# Fitting a Minibinder to a Cytoplasmic Protein

The target, a cytoplasmic protein or one domain of it: MLPLSSAVWRRLQRSPFRRRFQLSDAEWHYLQTKGWPQVLNHARDFIDTRLAPARISYDGRQTPMRGHPVFVAQHATATCCRSCLEKWHHIPRGRALSGGEKLYILALLAHWLAAQTPR

The starting binder, 71 residues long: MSKKSREERRRELRREDEEGERELGEVLNEGARLFALLESSSDEEVKRRLSAALDELYRKAQRILERYARQ

Here is the predicted structure of the unmutated complex.
Amino acid sequence: MLPLSSAVWRRLQRSPFRRRFQLSDAEWHYLQTKGWPQVLNHARDFIDTRLAPARISYDGRQTPMRGHPVFVAQHATATCCRSCLEKWHHIPRGRALSGGEKLYILALLAHWLAAQTPR
Amino acid sequence: MSKKSREERRRELRREDEEGERELGEVLNEGARLFALLESSSDEEVKRRLSAALDELYRKAQRILERYARQ
């Protein structure tokens, strides 16, 4: 699977900034209460409306730091803005995201969020 | 509504969430396979066809999530 490449996960784990993102108790309970499909449907909407357009004048400011579990996941996986997508995932700015790129981002978020479920 | 009826509804909702996870997982796995083929191909026609298939898989993921999302 695209986002399961050990190389990208190792790079993220070596980043002090990225690896410190973890769900708070409130964010974790939001995930449990809303359910996995609804939270990922929010993620899909954020991808389509806040990341996918070819030009985003507010790039770098479209993903809040906390509150929604998906926002935390986006910062943890470096999928929070087009600059991060280019730097960390080699997805060029300046054009709309392809379906494959959106699917890659969605898969990465799903994987990260699944790893946050308690044992 | 009775206590039994609410518990039965909760069990059904959990089953629906699990079905959605499975269906989405299948789409994400197929997407990873097609993306790997796209990245390894140098044939522009093959890349175009794979890109279209990936667009359709993303739409399928959207339909799955909308179907299983609770409001």

The site is mostly helical, running from target Thr33 to Asp48 and from Ser98 to Ala114, with His89 and Ile91 alongside. The binder meets it with two helices and a short tail. Nothing here is measured: structures and outcomes alike are computed.

## The tail and neighboring helices

The first variant has isoleucine in place of both Val27 and Leu57, and methionine in place of Arg70. Put simply, it is predicted to bind far less tightly than the starting design. Ile57 gains packing on target Leu103, but Met70 loses the arginine's hydrogen bonds to target Gln38 and the Lys34 backbone, perhaps loosening the tail.

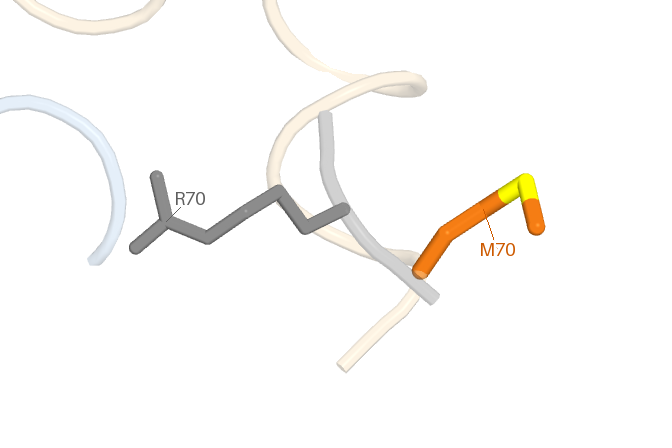
Methionine in place of Arg70, with the old binder laid onto the new pose and no target residue near enough to draw; close-ups show old side chains gray, new ones orange and target residues blue. These views use one predicted model apiece and draw its polar contacts as dashes; some don't hold up in repeat predictions, and the text doesn't count them.

With valine in place of Glu21, phenylalanine in place of Tyr68 and serine in place of Gln71, predicted binding is down. Phe68 still rests on target Pro37, but the short valine no longer packs on target Trp36, a possible cause.

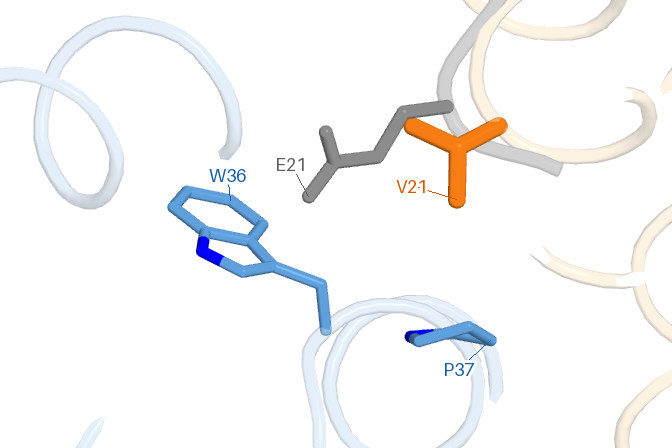
Valine in place of Glu21, beside target Trp36 and Pro37.

Predicted affinity with alanine in place of Gly20, leucine in place of Arg70 and lysine in place of Gln71 stands below that of the starting design. Ala20 picks up target Pro37, which apparently cannot make up for the tail's lost hydrogen bonds.

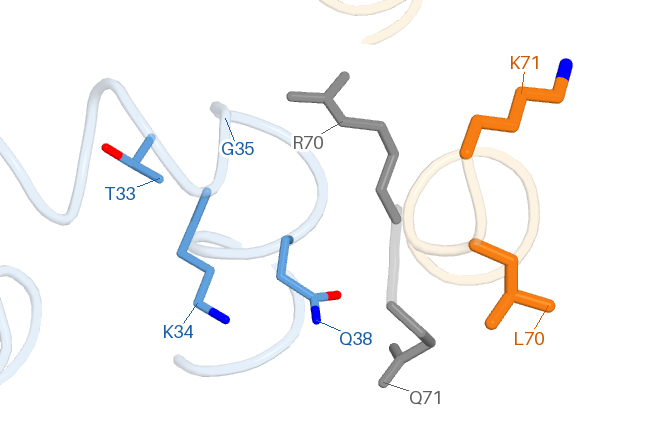
Leucine in place of Arg70 and lysine in place of Gln71, near target Lys34 and Gln38.

## The second helix and its surroundings

Phenylalanine in place of Glu21, tryptophan in place of Leu65 and tyrosine in place of Ala69 make the modelled binder stick much less tightly. Each ring reaches additional target residues, yet binder Tyr58 loses its packing on target Asp48. The bulk may be shifting the helices: more contact need not mean a better fit.

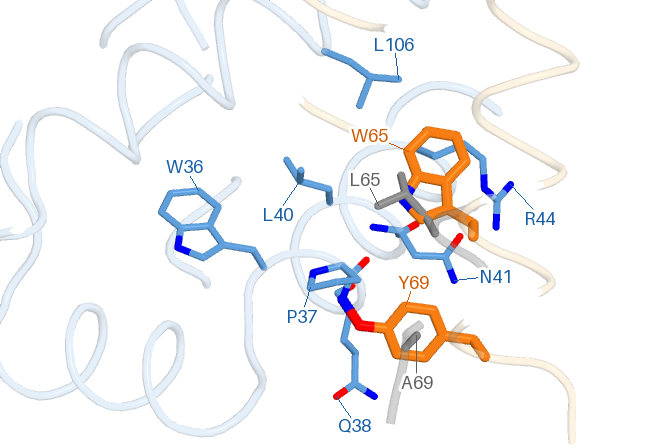
Tryptophan in place of Leu65 and tyrosine in place of Ala69, with target Pro37, Gln38, Leu40, Asn41 and Arg44.

With phenylalanine in place of Ala32, asparagine in place of Leu65 and leucine in place of Arg70, predicted binding is sharply down. No reliable arrangement of the complex emerges. Leu65 had covered target Pro37, Leu40 and Asn41, a partly nonpolar patch that asparagine probably suits poorly.

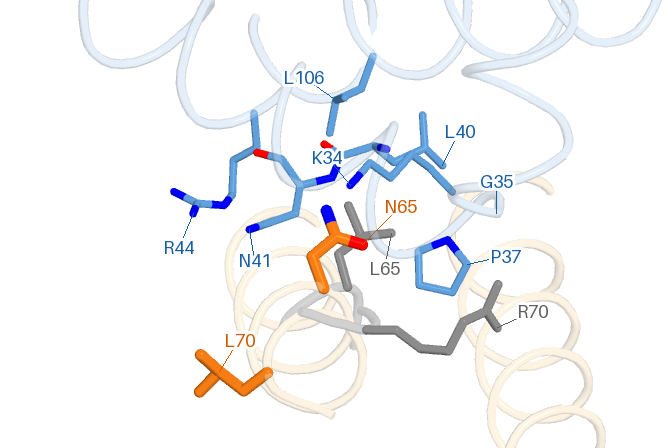
Asparagine in place of Leu65 and leucine in place of Arg70, with target Lys34, Pro37, Leu40 and Asn41.

Computed affinity with glutamate in place of both Ala61 and Arg70, and glutamine in place of Glu66, falls far below that of the starting design. The binder's placement is uncertain. Glutamine cannot keep Glu66's salt bridge to target Arg44, and Glu61 could bring charge near target Leu103 and Leu106.

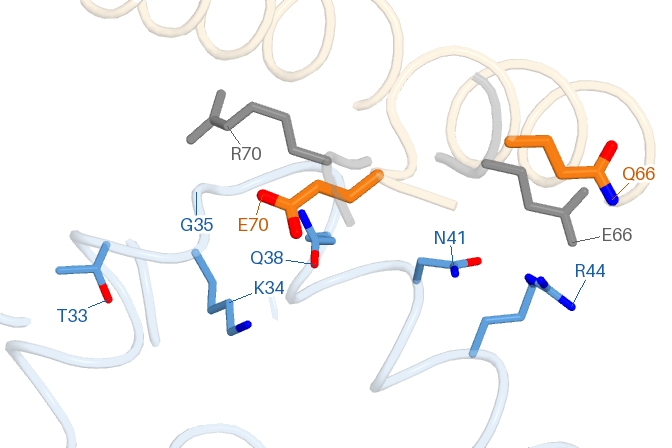
Glutamate in place of Arg70 and glutamine in place of Glu66, with target Lys34, Gln38 and Arg44.

Serine in place of Val27, phenylalanine in place of Tyr58 and glutamine in place of Arg70 are predicted to weaken binding greatly. The complex is too uncertain to read. Phenylalanine lacks the hydroxyl with which Tyr58 bonded to target Asp48, but the other replacements could matter as much.

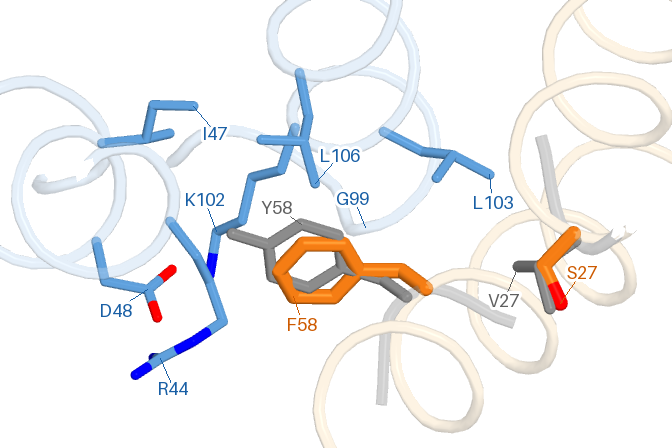
Phenylalanine in place of Tyr58 and serine in place of Val27, with target Asp48, Lys102 and Leu103.

With asparagine in place of Gly20 and phenylalanine in place of both Glu21 and Leu54, expected binding is far down. Again there is no dependable structure. Leu54 had lain against target Gly100, where a rigid ring may not fit.

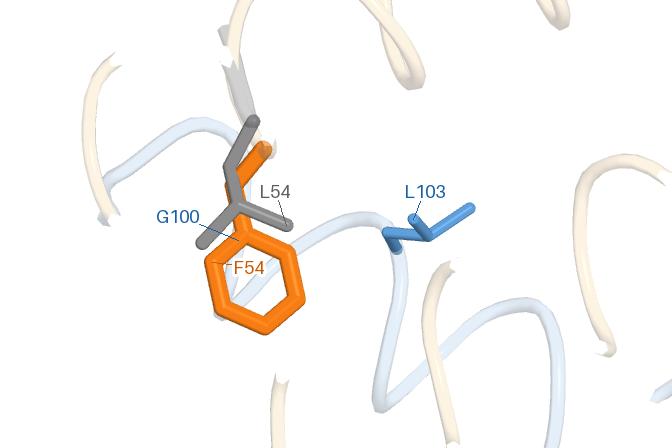
Phenylalanine in place of Leu54, near target Gly100 and Leu103.

## Along the first helix

Predicted affinity with arginine in place of Leu13, methionine in place of Ala32 and asparagine in place of Gln62 stands above that of the starting design. All three carry forward into the new best design so far. Ala32 touched target Met1 and Leu2, whereas the long, flexible methionine lies across target Tyr104, Ala107 and Leu108. Asn62 adds hydrogen bonding to target Arg44, where glutamine only packed. Either could explain the gain, which comes despite the loss of binder Tyr58's hydrogen bond. Position 13 makes no lasting contact before or after.

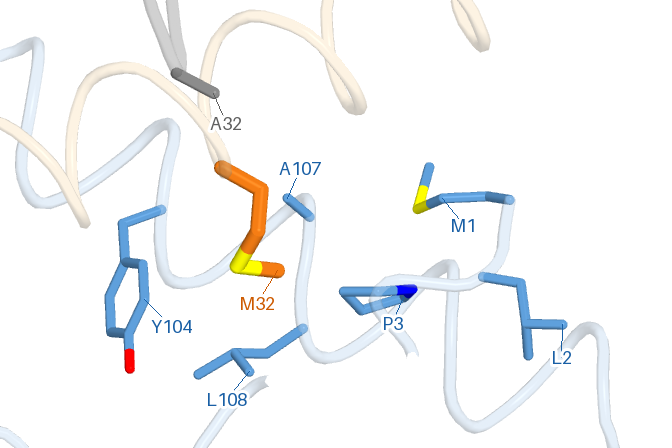
Methionine in place of Ala32, with target Met1, Leu2, Tyr104, Ala107 and Leu108.

Phenylalanine in place of both Ala36 and Tyr68, with glutamate in place of Arg70, leaves the modelled binder sticking about as tightly as the best design so far. Phe36 reaches target Ser5 and Tyr104, while Phe68 keeps target Pro37. Arg70 has no stable contact in the parent design, which may be why it can be spared here. None of these replacements is kept.

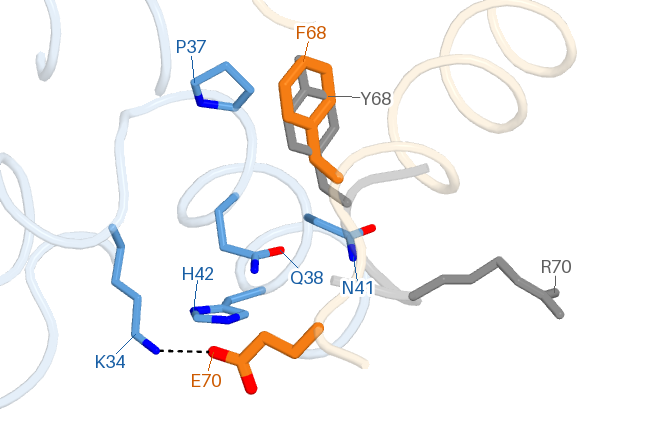
Phenylalanine in place of Tyr68 and glutamate in place of Arg70, with target Lys34, Pro37 and Gln38.

With leucine in place of Glu21, phenylalanine in place of Leu24 and arginine in place of Gln71, predicted binding is steeply down. Phe24 trades target Trp36 and Pro37 for Leu40 and Leu106, and Leu21 also loses that proline. Binder Met32 and Phe35 give up target Leu108 and Ile91, respectively, suggesting a displaced helix.

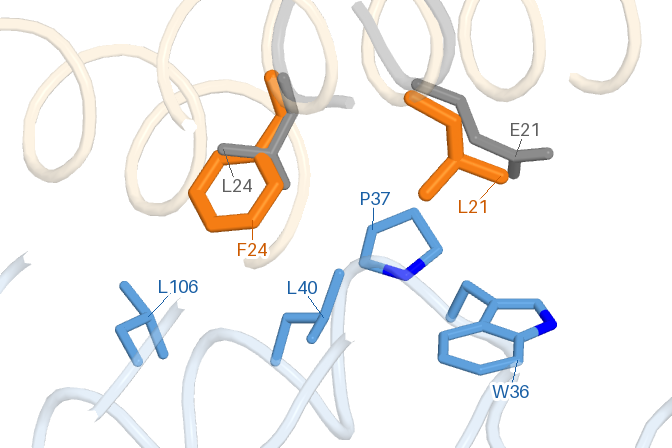
Phenylalanine in place of Leu24 and leucine in place of Glu21, with target Trp36, Pro37, Leu40 and Leu106.

Computed affinity with tyrosine in place of Asn29, valine in place of Phe35 and phenylalanine in place of Tyr58 lies far below that of the best design so far. No trustworthy complex results. Valine is probably too small to span target Ile91, Glu101 and Tyr104 as Phe35 did. Tyr58 has no hydrogen bond to the target to lose here.

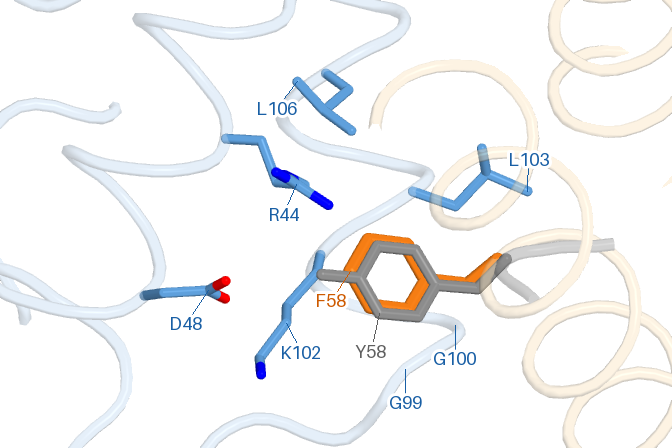
Phenylalanine in place of Tyr58, among target Asp48, Gly99, Lys102 and Leu103.

## Across both helices and the tail

Alanine in place of Glu39, arginine in place of Leu57 and glutamate in place of Ala69 leave predicted binding much as before, and are not kept. Positions 39 and 69 only graze the target, and Arg57 loosens the contact with target Leu103. These positions seem peripheral enough to tolerate changes of charge.

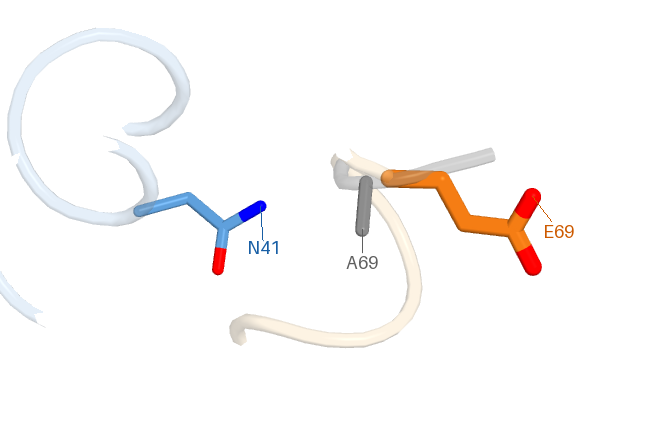
Glutamate in place of Ala69, near target Asn41.

With arginine in place of Glu21 and glutamate in place of both Leu28 and Asp55, predicted binding is up, and all three carry forward. Arg21 keeps contact with target Trp36. Glu55 retains hydrogen bonds to the backbone of target Gly99 and Gly100, and its longer side chain adds packing on Gly99. Glu28, however, keeps target Ala107 while giving up Trp36, Leu40 and Leu106. Binder Asp17, Val27 and Phe35 gain contacts, so the helix may sit better, but the contacts do not fully explain the result.

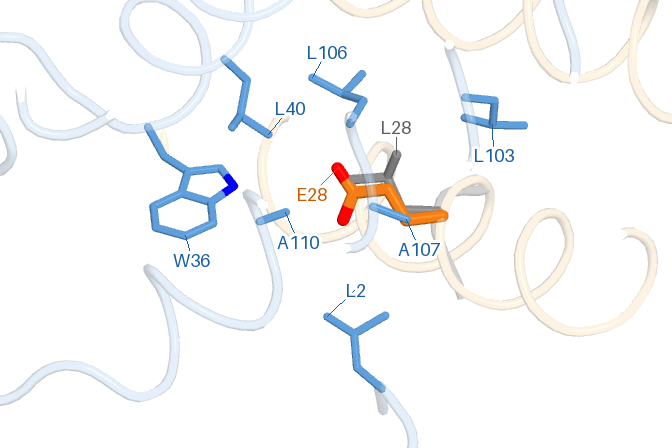
Glutamate in place of Leu28, with target Trp36, Leu40, Leu106 and Ala107.

Predicted affinity with glutamine in place of the binder's Met1, asparagine in place of Asp17 and glutamate in place of Arg70 is far below that of the best design so far. Asn17 leaves target Pro37 for Gly35 and the Trp36 backbone. In this parent Arg70 again bonds to target Lys34 and Gln38, so glutamate now has something to lose.

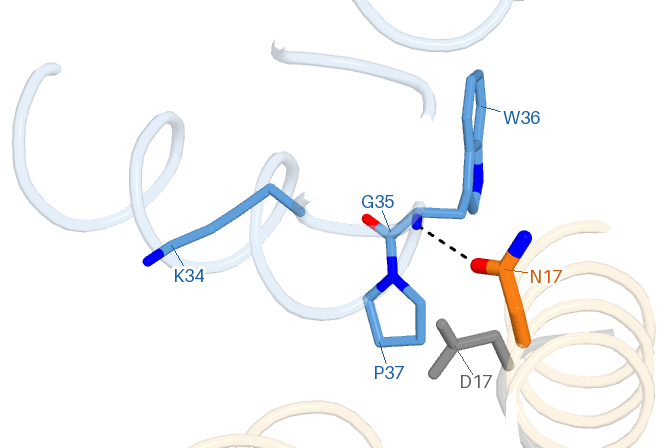
Asparagine in place of Asp17, beside target Gly35, Trp36 and Pro37.

Glutamine in place of Asn29, lysine in place of Tyr68 and arginine in place of Gln71 make the modelled binder stick far less tightly. Its position is unresolved. Tyr68 had packed on target Pro37 and Gln71 on target Gln38, and lysine may cover a proline less well than an aromatic ring does.

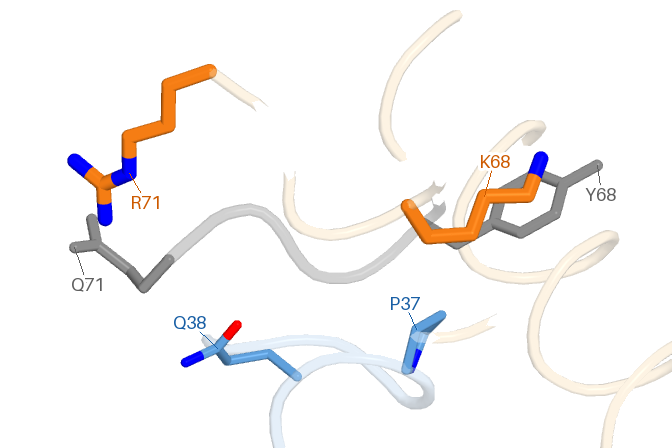
Lysine in place of Tyr68 and arginine in place of Gln71, laid onto the earlier design's pose beside target Pro37 and Gln38.

With leucine in place of Arg21, methionine in place of Phe35 and tyrosine in place of Leu65, expected binding is far down. No reliable complex emerges. Methionine lacks Phe35's flat face, and tyrosine may crowd the target patch that Leu65 covered.

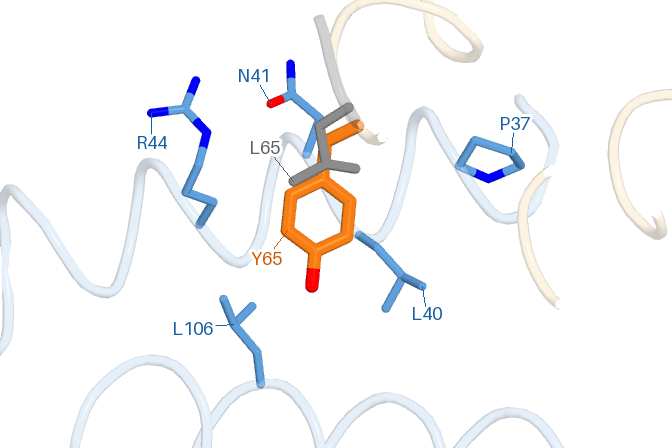
Tyrosine in place of Leu65, with target Pro37, Leu40, Asn41 and Arg44.

## What this target wants

The best design overall carries Arg13, Arg21, Glu28, Met32, Glu55 and Asn62. Its modelled interface is confident, and it is predicted to bind far better than the starting design.

Its sequence: MSKKSREERRRERRREDEEGRRELGEVENEGMRLFALLESSSDEEVKRRLSAALEELYRKANRILERYARQ

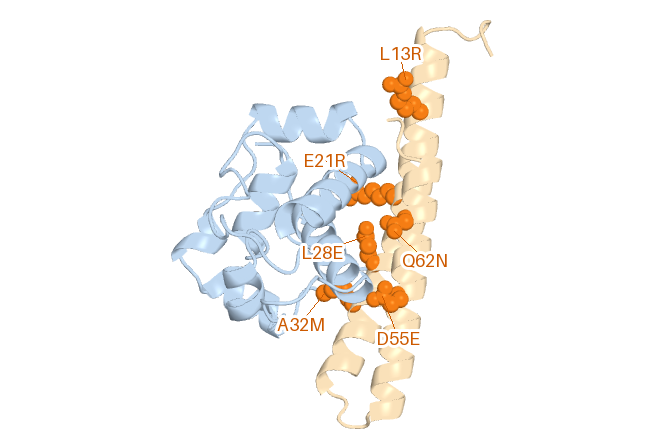
The final complex, with the target pale blue, the binder pale orange and side chains that differ from the start as orange spheres.

Because replacements come in groups, each preference is an inference. The predictions favor nonpolar side chains of fitting size: Met32 across target Tyr104, Ala107 and Leu108, Phe35 against target Ile91 and Tyr104, and Leu65 on target Pro37 and Leu40. They also favor Leu24 and an aromatic residue at binder position 68, both on that proline, and Tyr58 between target Asp48 and Leu103.

Among polar contacts, they favor Asn62 at target Arg44, Glu55 at the target's Gly99 and Gly100 backbone, and Arg70 wherever it reaches target Lys34 and Gln38. Beside target Trp36, binder position 21 fares best with a long, charged side chain.

The predictions argue against nonpolar residues at binder position 21, rings at 24, 54 or 65, a small polar residue at 65, and giving up Phe35 or Tyr58.